User: A tyrosine on a helix of the target, a histidine phosphatase family protein from Bacillaceae, meets several side chains of this 63-residue minibinder. How do mutations in the binder affect the pairing?

Target: MQATFIRHLPTEWNKKTWLQGRRDISISPVTENDLKDIQANKEYLESLAPFDLVLASTLKRTQETAQLYGYEPKIEQLLDELDFGTFEGVPKEKMIESLGVDWIKKPLSITVGEPVRDLEKRIISFIQMYKRNKNILVFGHGAWIRGIRSYLIYGNINQMNKMELKNNDYLSIQLLS

Starting binder: MTVILTFKMTEEEFEEEMERLREDPSDDFEFTARAERRDDGVVLFIIILSHGSLRVEIADARR

Predicted complex (target, then binder):
């Protein structure tokens, strides 16, 4: 399986550092810089083409991003962002103050709108469900993509919060056996 | 199983990740880490095997 994950374009809540989770916030108005970044990423994607499947989450911001890249994605609920529960609409720094160092050091010990372990379960289920696809393009979310990166490197998602992933950043993976 | 990952990171993030990988206590995995210069930043390649000794290789210097 080869897969490429793109974190959706910024929303107004991203610009304010507000956590979104399952809130269905649309992307911000697209700027000229956003279009340049999309074009650069499309050149990279062209080097990986063709894709046999294009996926987005149930949340509009991932579908809107896919459409700006020129794709009509299939919807996959396994790709939905971590449910931040009562922290949705709260600045990320305030959530980190409330949860303490374990958000960075041991996210698997944390429960927000769902146990962080349930995000790990969805990531594992995604890999199992799509392992026979040749080349997948995914428009997804920050915590989810950081999660699969940590899972593939370390065998779990506890390292997910130790490396940044910006809006419109990508992760490509190849699983070979 | 072999895993190859490609993503952007800063120079500082690369050095921190390499330190973290060298500190991984797992004896069941063998991996190679490489950095390549790209127009959009440093790209990290990681190969994870389900058995063998931990190994780290740095393939390129950053600009």
């Amino acid at each position: 399986m080869q897969a490429t994950f793109i974190r959706h374009l910024p929303t107004e809540w991203n610009k304010k550092t507000w956590l979104q989770g399952r809130r269905d916030i649309s992307i911000s108005p697209v700027t000229e810089n956003d279009l340049k970044d999309i074009q650069a990423n499309k050149e990279y994607l062209e080097s990986l083409a063709p894709f046999d499947l294009v996926l987005a989450s149930t949340l509009k911001r991932t579908q809107e991003t896919a459409q700006l890249y020129g794709y009509e994605p299939k919807i996959e609920q396994l790709l939905d962002e971590l449910d931040f529960g009562t922290f949705e609409g709260v600045p990320k720094e305030k959530m980190i103050e409330s949860l303490g160092v374990d958000w960075i050091k041991k996210p698997l010990s944390i429960t927000v709108g769902e146990p962080v372990r349930d995000l790990e379960k969805r990531i594992i289920s995604f890999i199992q469900m799509y392992k026979r696809n040749k080349n997948i393009l995914v428009f997804g979310h920050g915590a989810w993509i950081r999660g699969i990166r940590s899972y593939l490197i370390y065998g779990n998602i506890n390292q997910m919060n130790k490396m940044e992933l910006k809006n419109n950043d990508y992760l490509s993976i190849q699983l070979l056996s | 199983m072999t895993v190859i990952l490609t993503f952007k990171m800063t120079e500082e993030e690369f050095e921190e990740e390499m330190e973290r990988l060298r500190e991984d206590p797992s004896d069941d995995f063998e991996f190679t880490a490489r950095a390549e210069r790209r127009d959009d930043g440093v790209v990290l390649f990681i190969i994870i095997l389900s058995h063998g000794s931990l190994r780290v290789e740095i393939a390129d210097a950053r600009r």

Expert: That is the target's Tyr154, which faces the binder's first helix, while the binder's first strand pairs with the target's Ser172 to Leu176. All structures and binding effects here are computed, not measured. Each design is compared with its parent, the best so far.

User: Binder Leu5, on that first strand, packs against the target's Arg149, Leu152, Ile153, Leu171 and Ile173. What's the verdict on histidine in place of Leu5?

Expert: Unfavourable, with far weaker predicted binding. No reliable pose emerges; a polar ring probably suits this largely hydrophobic pocket poorly.

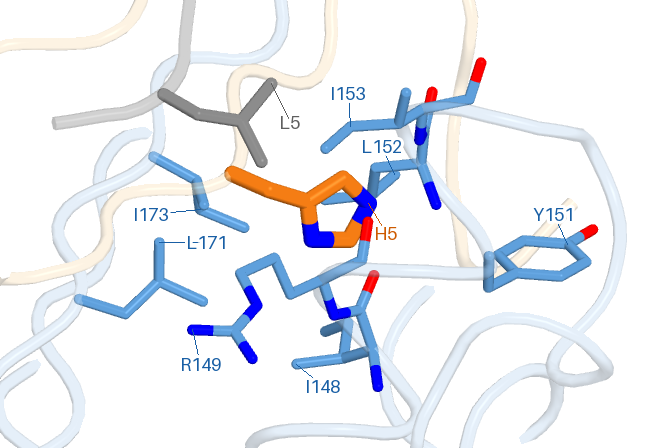
Histidine in place of Leu5, overlaid on the parent's pose near Arg149, Ile153 and Leu171, with the old side chain gray, the new orange and target residues blue. Dashes in these pictures mark polar contacts in a single prediction; the text counts only contacts that most of the models share.

User: Is it true that alanine in place of Leu5, in that same pocket, would leave binding unaffected?

Expert: No, predicted binding drops, and the pose is uncertain. A methyl group likely leaves the pocket underfilled.

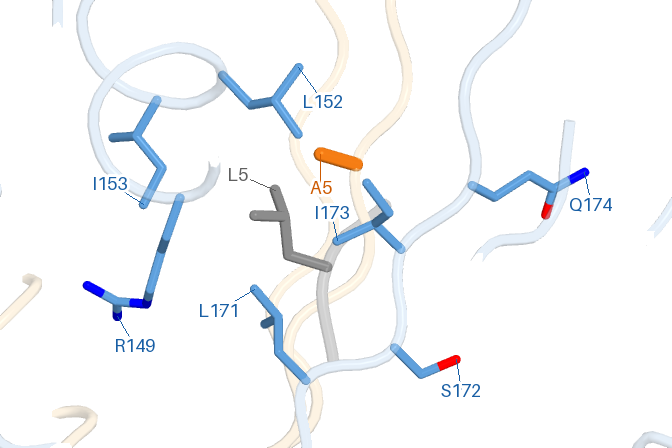
Alanine in place of Leu5, with target Leu152, Ile153 and Leu171.

User: Val42, on the binder's third strand, has no steady target contact. Should arginine in place of Val42 be avoided?

Expert: No, it boosts predicted binding, and this design becomes the parent. Arg42 forms a salt bridge with the target's Asp169, which plausibly outweighs lying against the like-charged Lys166. Binder Phe7 and Leu44 also pick up target Ile153 and Tyr170 respectively, while binder Met9 slips off Met163.

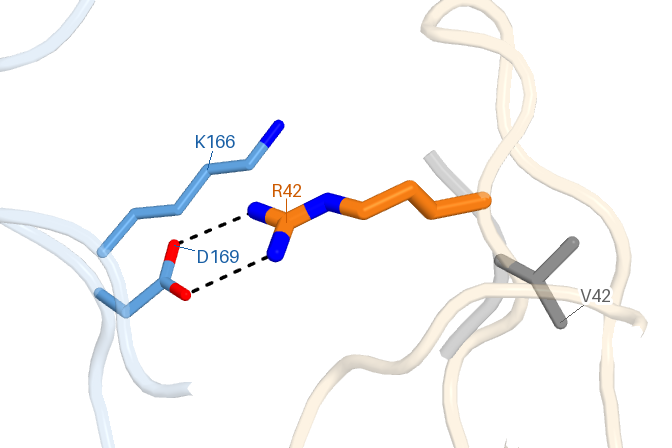
Arginine in place of Val42, with target Lys166 and Asp169.

User: Ala61, in the binder's second helix, makes no lasting target contact. Label leucine in place of Ala61 as gain, loss or neutral.

Expert: A predicted loss. Leucine also stays clear of the target, so contacts don't explain it.

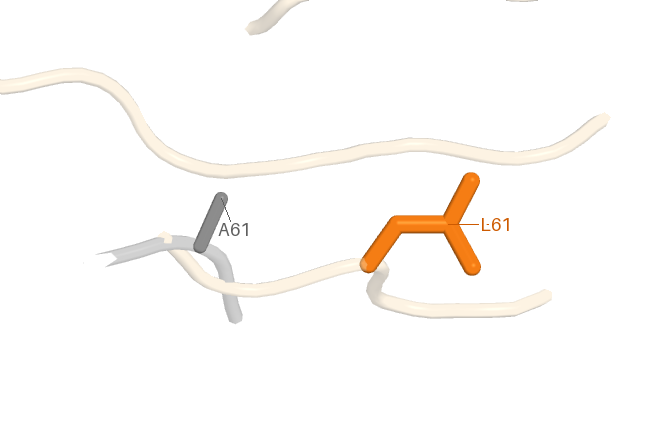
Leucine in place of Ala61, with no target residue close enough to draw.

User: Binder Leu5 fills its pocket, Met9 grazes target Met163, and Leu49 rests on target Ile153. What's the verdict on threonine in place of Leu5, phenylalanine in place of Met9 and isoleucine in place of Leu49?

Expert: Very unfavourable in the predictions, with no dependable pose. Small, polar threonine is a suspect given the earlier Leu5 results, but the mutations aren't separated.

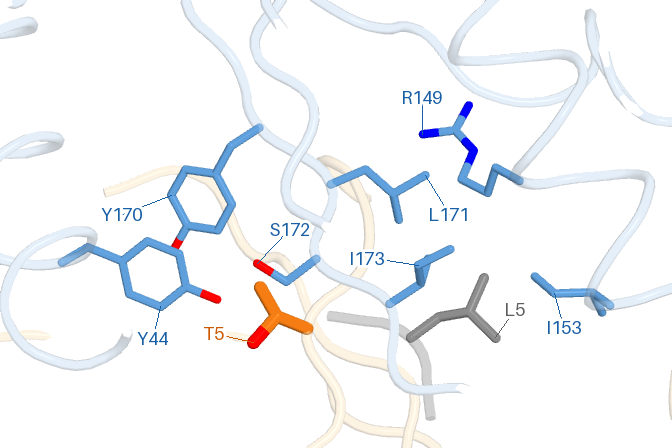
Threonine in place of Leu5, overlaid on the parent's pose near target Ile153 and Leu171.

User: Binder Arg62 sits in a loop without steady target contact. Would isoleucine in place of Arg62 leave binding unaffected?

Expert: Yes, predicted binding is essentially unaffected. Isoleucine doesn't engage the target either, and the parent keeps Arg62.

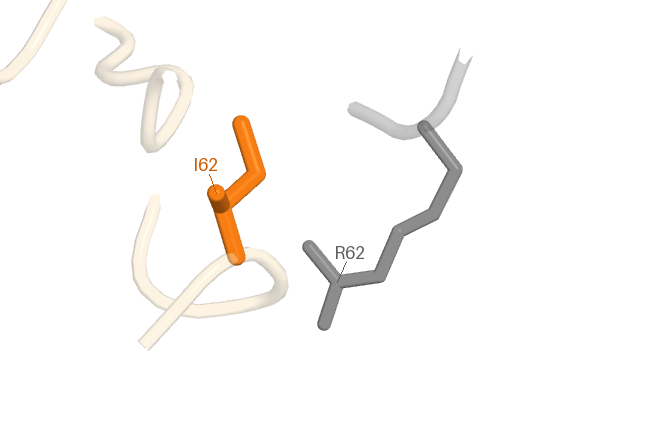
Isoleucine in place of Arg62, with no target residue nearby.

User: Ile58, in the binder's second helix, is also off the interface. Should valine in place of Ile58 be avoided?

Expert: On its own, yes: predicted binding drops. Valine gains no target contact, leaving the cause unclear.

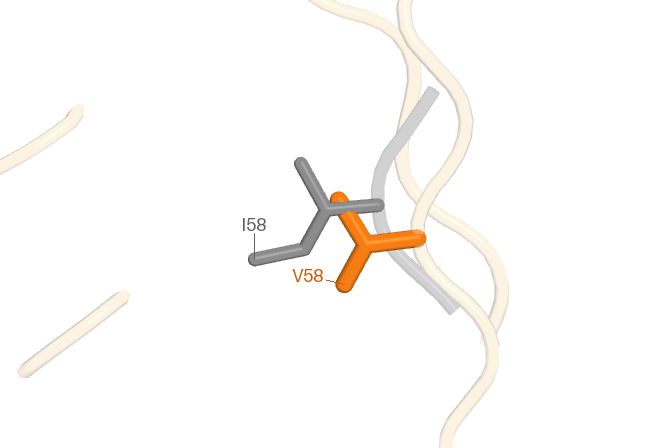
Valine in place of Ile58, with no target residue in drawing range.

User: Binder Glu13 packs on target Met163 and hydrogen-bonds to Glu164's backbone; Arg20 lies against target Lys162, and Leu44 against Tyr170. How would you label tryptophan in place of Glu13, glutamate in place of Arg20 and valine in place of Leu44, together?

Expert: A large predicted loss, without a trustworthy pose. Glutamate might seem a good partner for Lys162, but tryptophan cannot accept Glu13's hydrogen bond and valine shortens the reach toward Tyr170. Any of the three could be responsible.

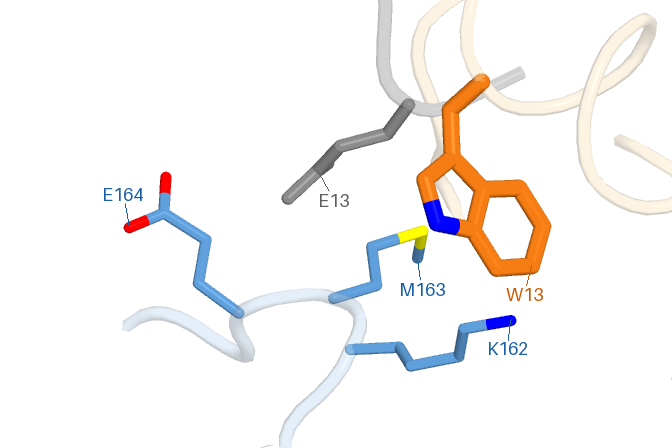
Tryptophan in place of Glu13, with target Lys162, Met163 and Glu164.

User: What's the verdict on asparagine in place of Val56, valine in place of Ile58 and leucine in place of Ala61, all second-helix positions without steady target contact?

Expert: Favourable: predicted binding improves, and all three enter the parent. None engages the target, so contacts offer no explanation. Two were setbacks alone, but asparagine isn't tested singly, so the credit belongs to the combination.

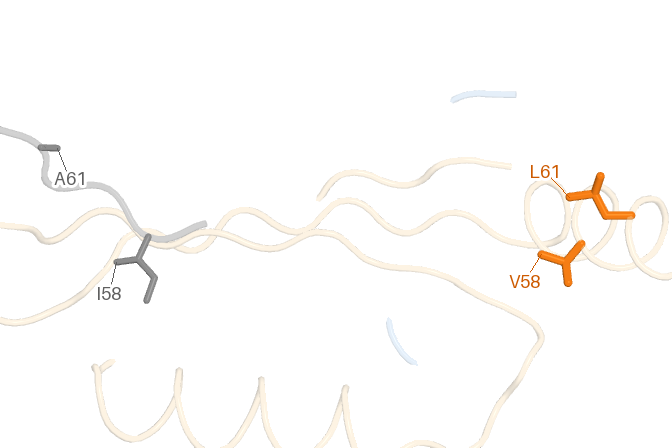
Valine in place of Ile58 and leucine in place of Ala61, with no target residue nearby.

User: Beside binder Leu5 and its pocket, Phe7 packs on target Arg149, Ile153, Met163 and Leu171, and Lys8 brushes Tyr170. Would glycine in place of Leu5, methionine in place of Phe7 and arginine in place of Lys8 leave binding unaffected?

Expert: No, predicted binding falls sharply, and no convincing pose remains. Emptying the pocket and removing the neighbouring aromatic ring could both hurt, though their shares are unknown.

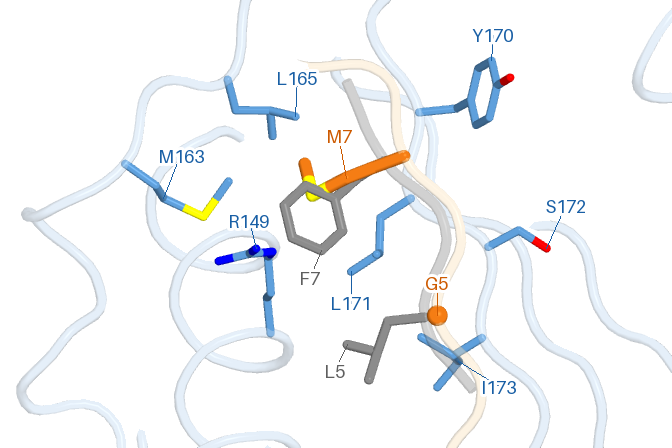
Glycine in place of Leu5 and methionine in place of Phe7, with target Arg149, Met163 and Leu171.

User: Binder Leu44 packs against target Tyr170. Should lysine in place of Leu44 be avoided?

Expert: Yes, predicted binding drops steeply. Lysine only skims the target's Tyr44. Binder Lys8 settles on Tyr170, but Phe7 loses Ile153, suggesting that leucine helps seat the binder's sheet.

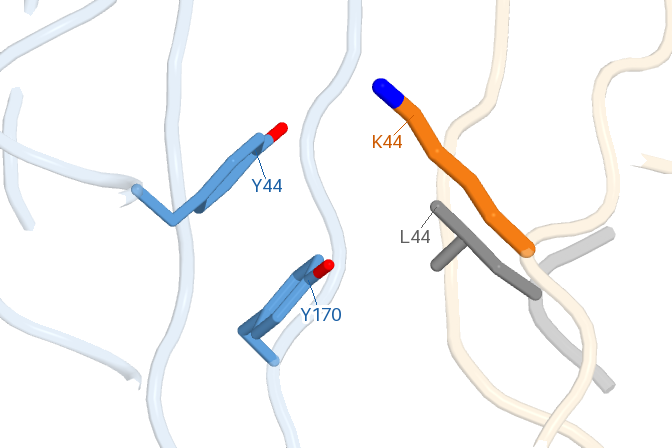
Lysine in place of Leu44, with target Tyr44 and Tyr170.

User: Asp24, in a binder loop, just reaches target Tyr154. Label methionine in place of Asp24 as gain, loss or neutral.

Expert: A predicted gain, carried into the parent. Met24 packs on Tyr154, probably because a flexible, nonpolar chain covers an aromatic ring better than a short carboxylate.

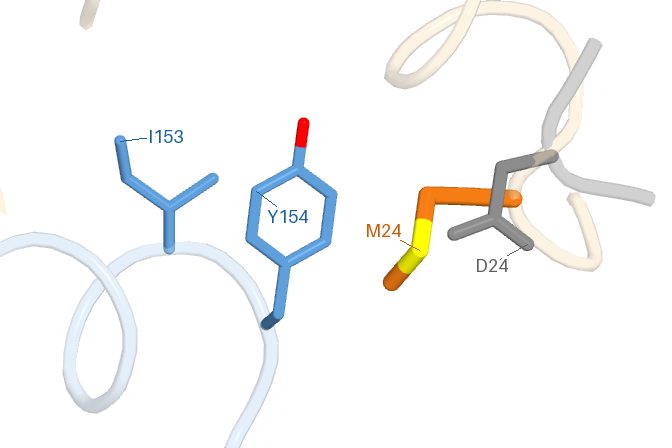
Methionine in place of Asp24, with target Ile153 and Tyr154.

User: In this parent, binder Leu44 only grazes target Tyr170. What's the verdict on lysine in place of Leu44 now?

Expert: Unfavourable, with weaker predicted binding. Lysine brushes target Tyr44 and Tyr170, while binder Leu5 loses Leu152, again hinting that position 44 influences the first strand's fit.

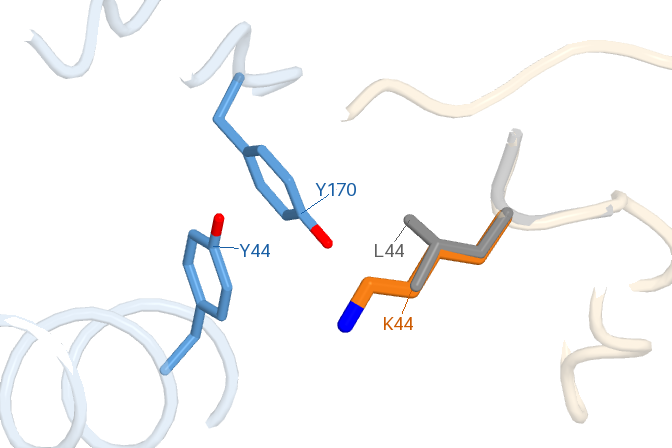
Lysine in place of Leu44 in the Met24 parent, with target Tyr44 and Tyr170.

User: Binder Glu13 holds target Met163 and Glu164's backbone, Leu21 touches Tyr154, and Leu44 grazes Tyr170. Would tyrosine in place of Glu13, methionine in place of Leu21 and arginine in place of Leu44 leave binding unaffected?

Expert: No, predicted binding drops. Tyr13 packs on Glu164 without the hydrogen bond, Met21 on Ile153 and Tyr154, and Arg44 on Tyr170. Meanwhile binder Leu5 loses Leu152, and Phe7 loses Ile153 and Met163. The new packing may not repay those losses, but no single mutation can be blamed.

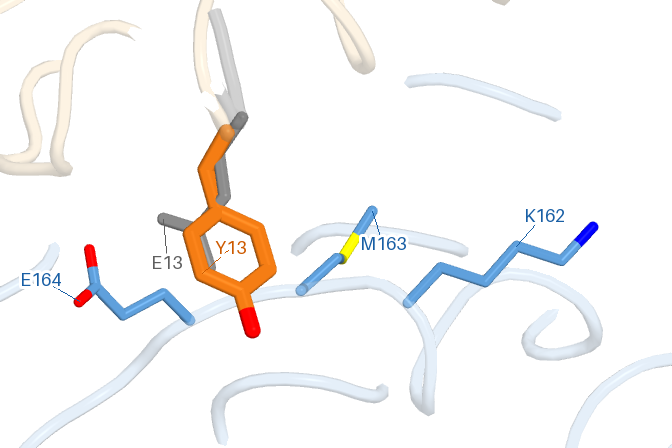
Tyrosine in place of Glu13, with target Lys162, Met163 and Glu164.

User: Binder Val3 contacts target Leu152 and Leu175; Glu17 hydrogen-bonds to Tyr154 and packs on it and Met163; Leu44 skims Tyr170. Should isoleucine in place of Val3, leucine in place of Glu17 and lysine in place of Leu44 be avoided?

Expert: Together, yes: predicted binding is far weaker. Ile3 keeps valine's contacts, Leu17 trades Tyr154 for Ile153, and Lys44 makes only glancing contact. Binder Leu5, Phe7 and Glu13 all lose packing. Lysine already hurts alone, and the other two may add to that.

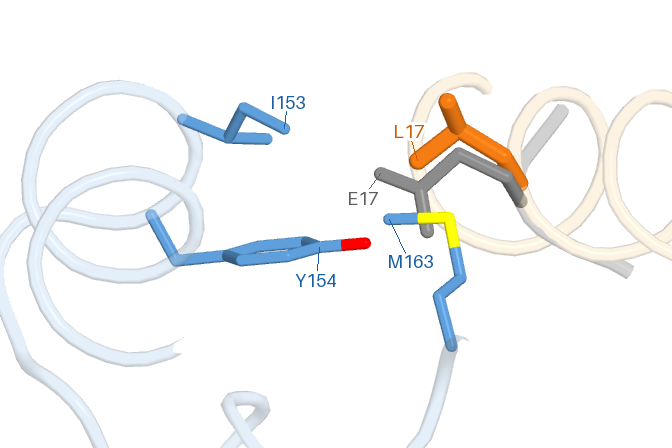
Leucine in place of Glu17, with target Ile153, Tyr154 and Met163.

User: How would you label leucine in place of Glu17 alone, at that same contact with Tyr154 and Met163?

Expert: A predicted loss. Leu17 keeps only Met163. Binder Arg20 now hydrogen-bonds to Tyr154, but both it and Leu21 stop packing on the ring, suggesting that glutamate helps position the helix there.

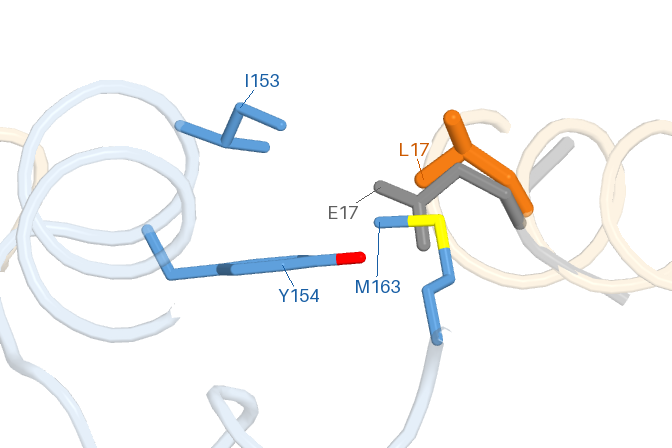
Leucine in place of Glu17 as a single mutation, with target Ile153, Tyr154 and Met163.

User: Which design is best overall?

Expert: The one carrying Met24, Arg42, Asn56, Val58 and Leu61. Its modelled interface is confident, and its predicted binding is far better than the starting binder's.

Final binder: MTVILTFKMTEEEFEEEMERLREMPSDDFEFTARAERRDDGRVLFIIILSHGSLRNEVADLRR

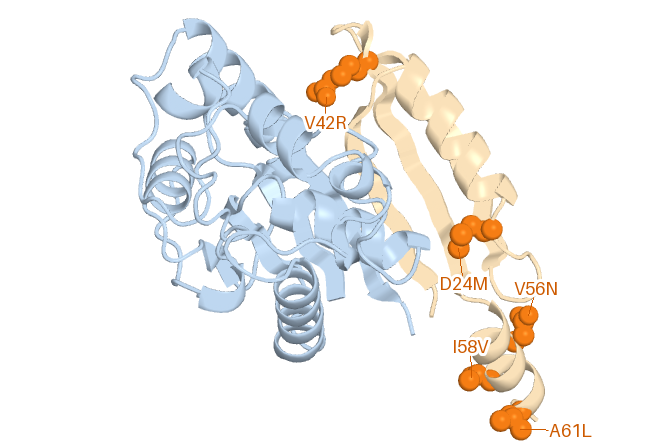
The final complex, with the target pale blue, the binder pale orange and the mutated side chains as orange spheres.

User: What does this target want from a binder?

Expert: The predictions favour backbone pairing of binder residues 2, 4 and 6 with target Leu176, Gln174 and Ser172, alongside hydrophobic packing from Val3, Phe7 and especially Leu5. Around target Tyr154, they favour a hydrogen bond from Glu17 and nonpolar cover from Leu21 and Met24. Arg42 suits target Asp169, and Glu13 reaches the backbone of target Glu164, though its contribution is never isolated. They disfavour small or polar residues at binder position 5, lysine at 44 and leucine at 17. Mutations in the second helix, away from the target, are best judged in combination.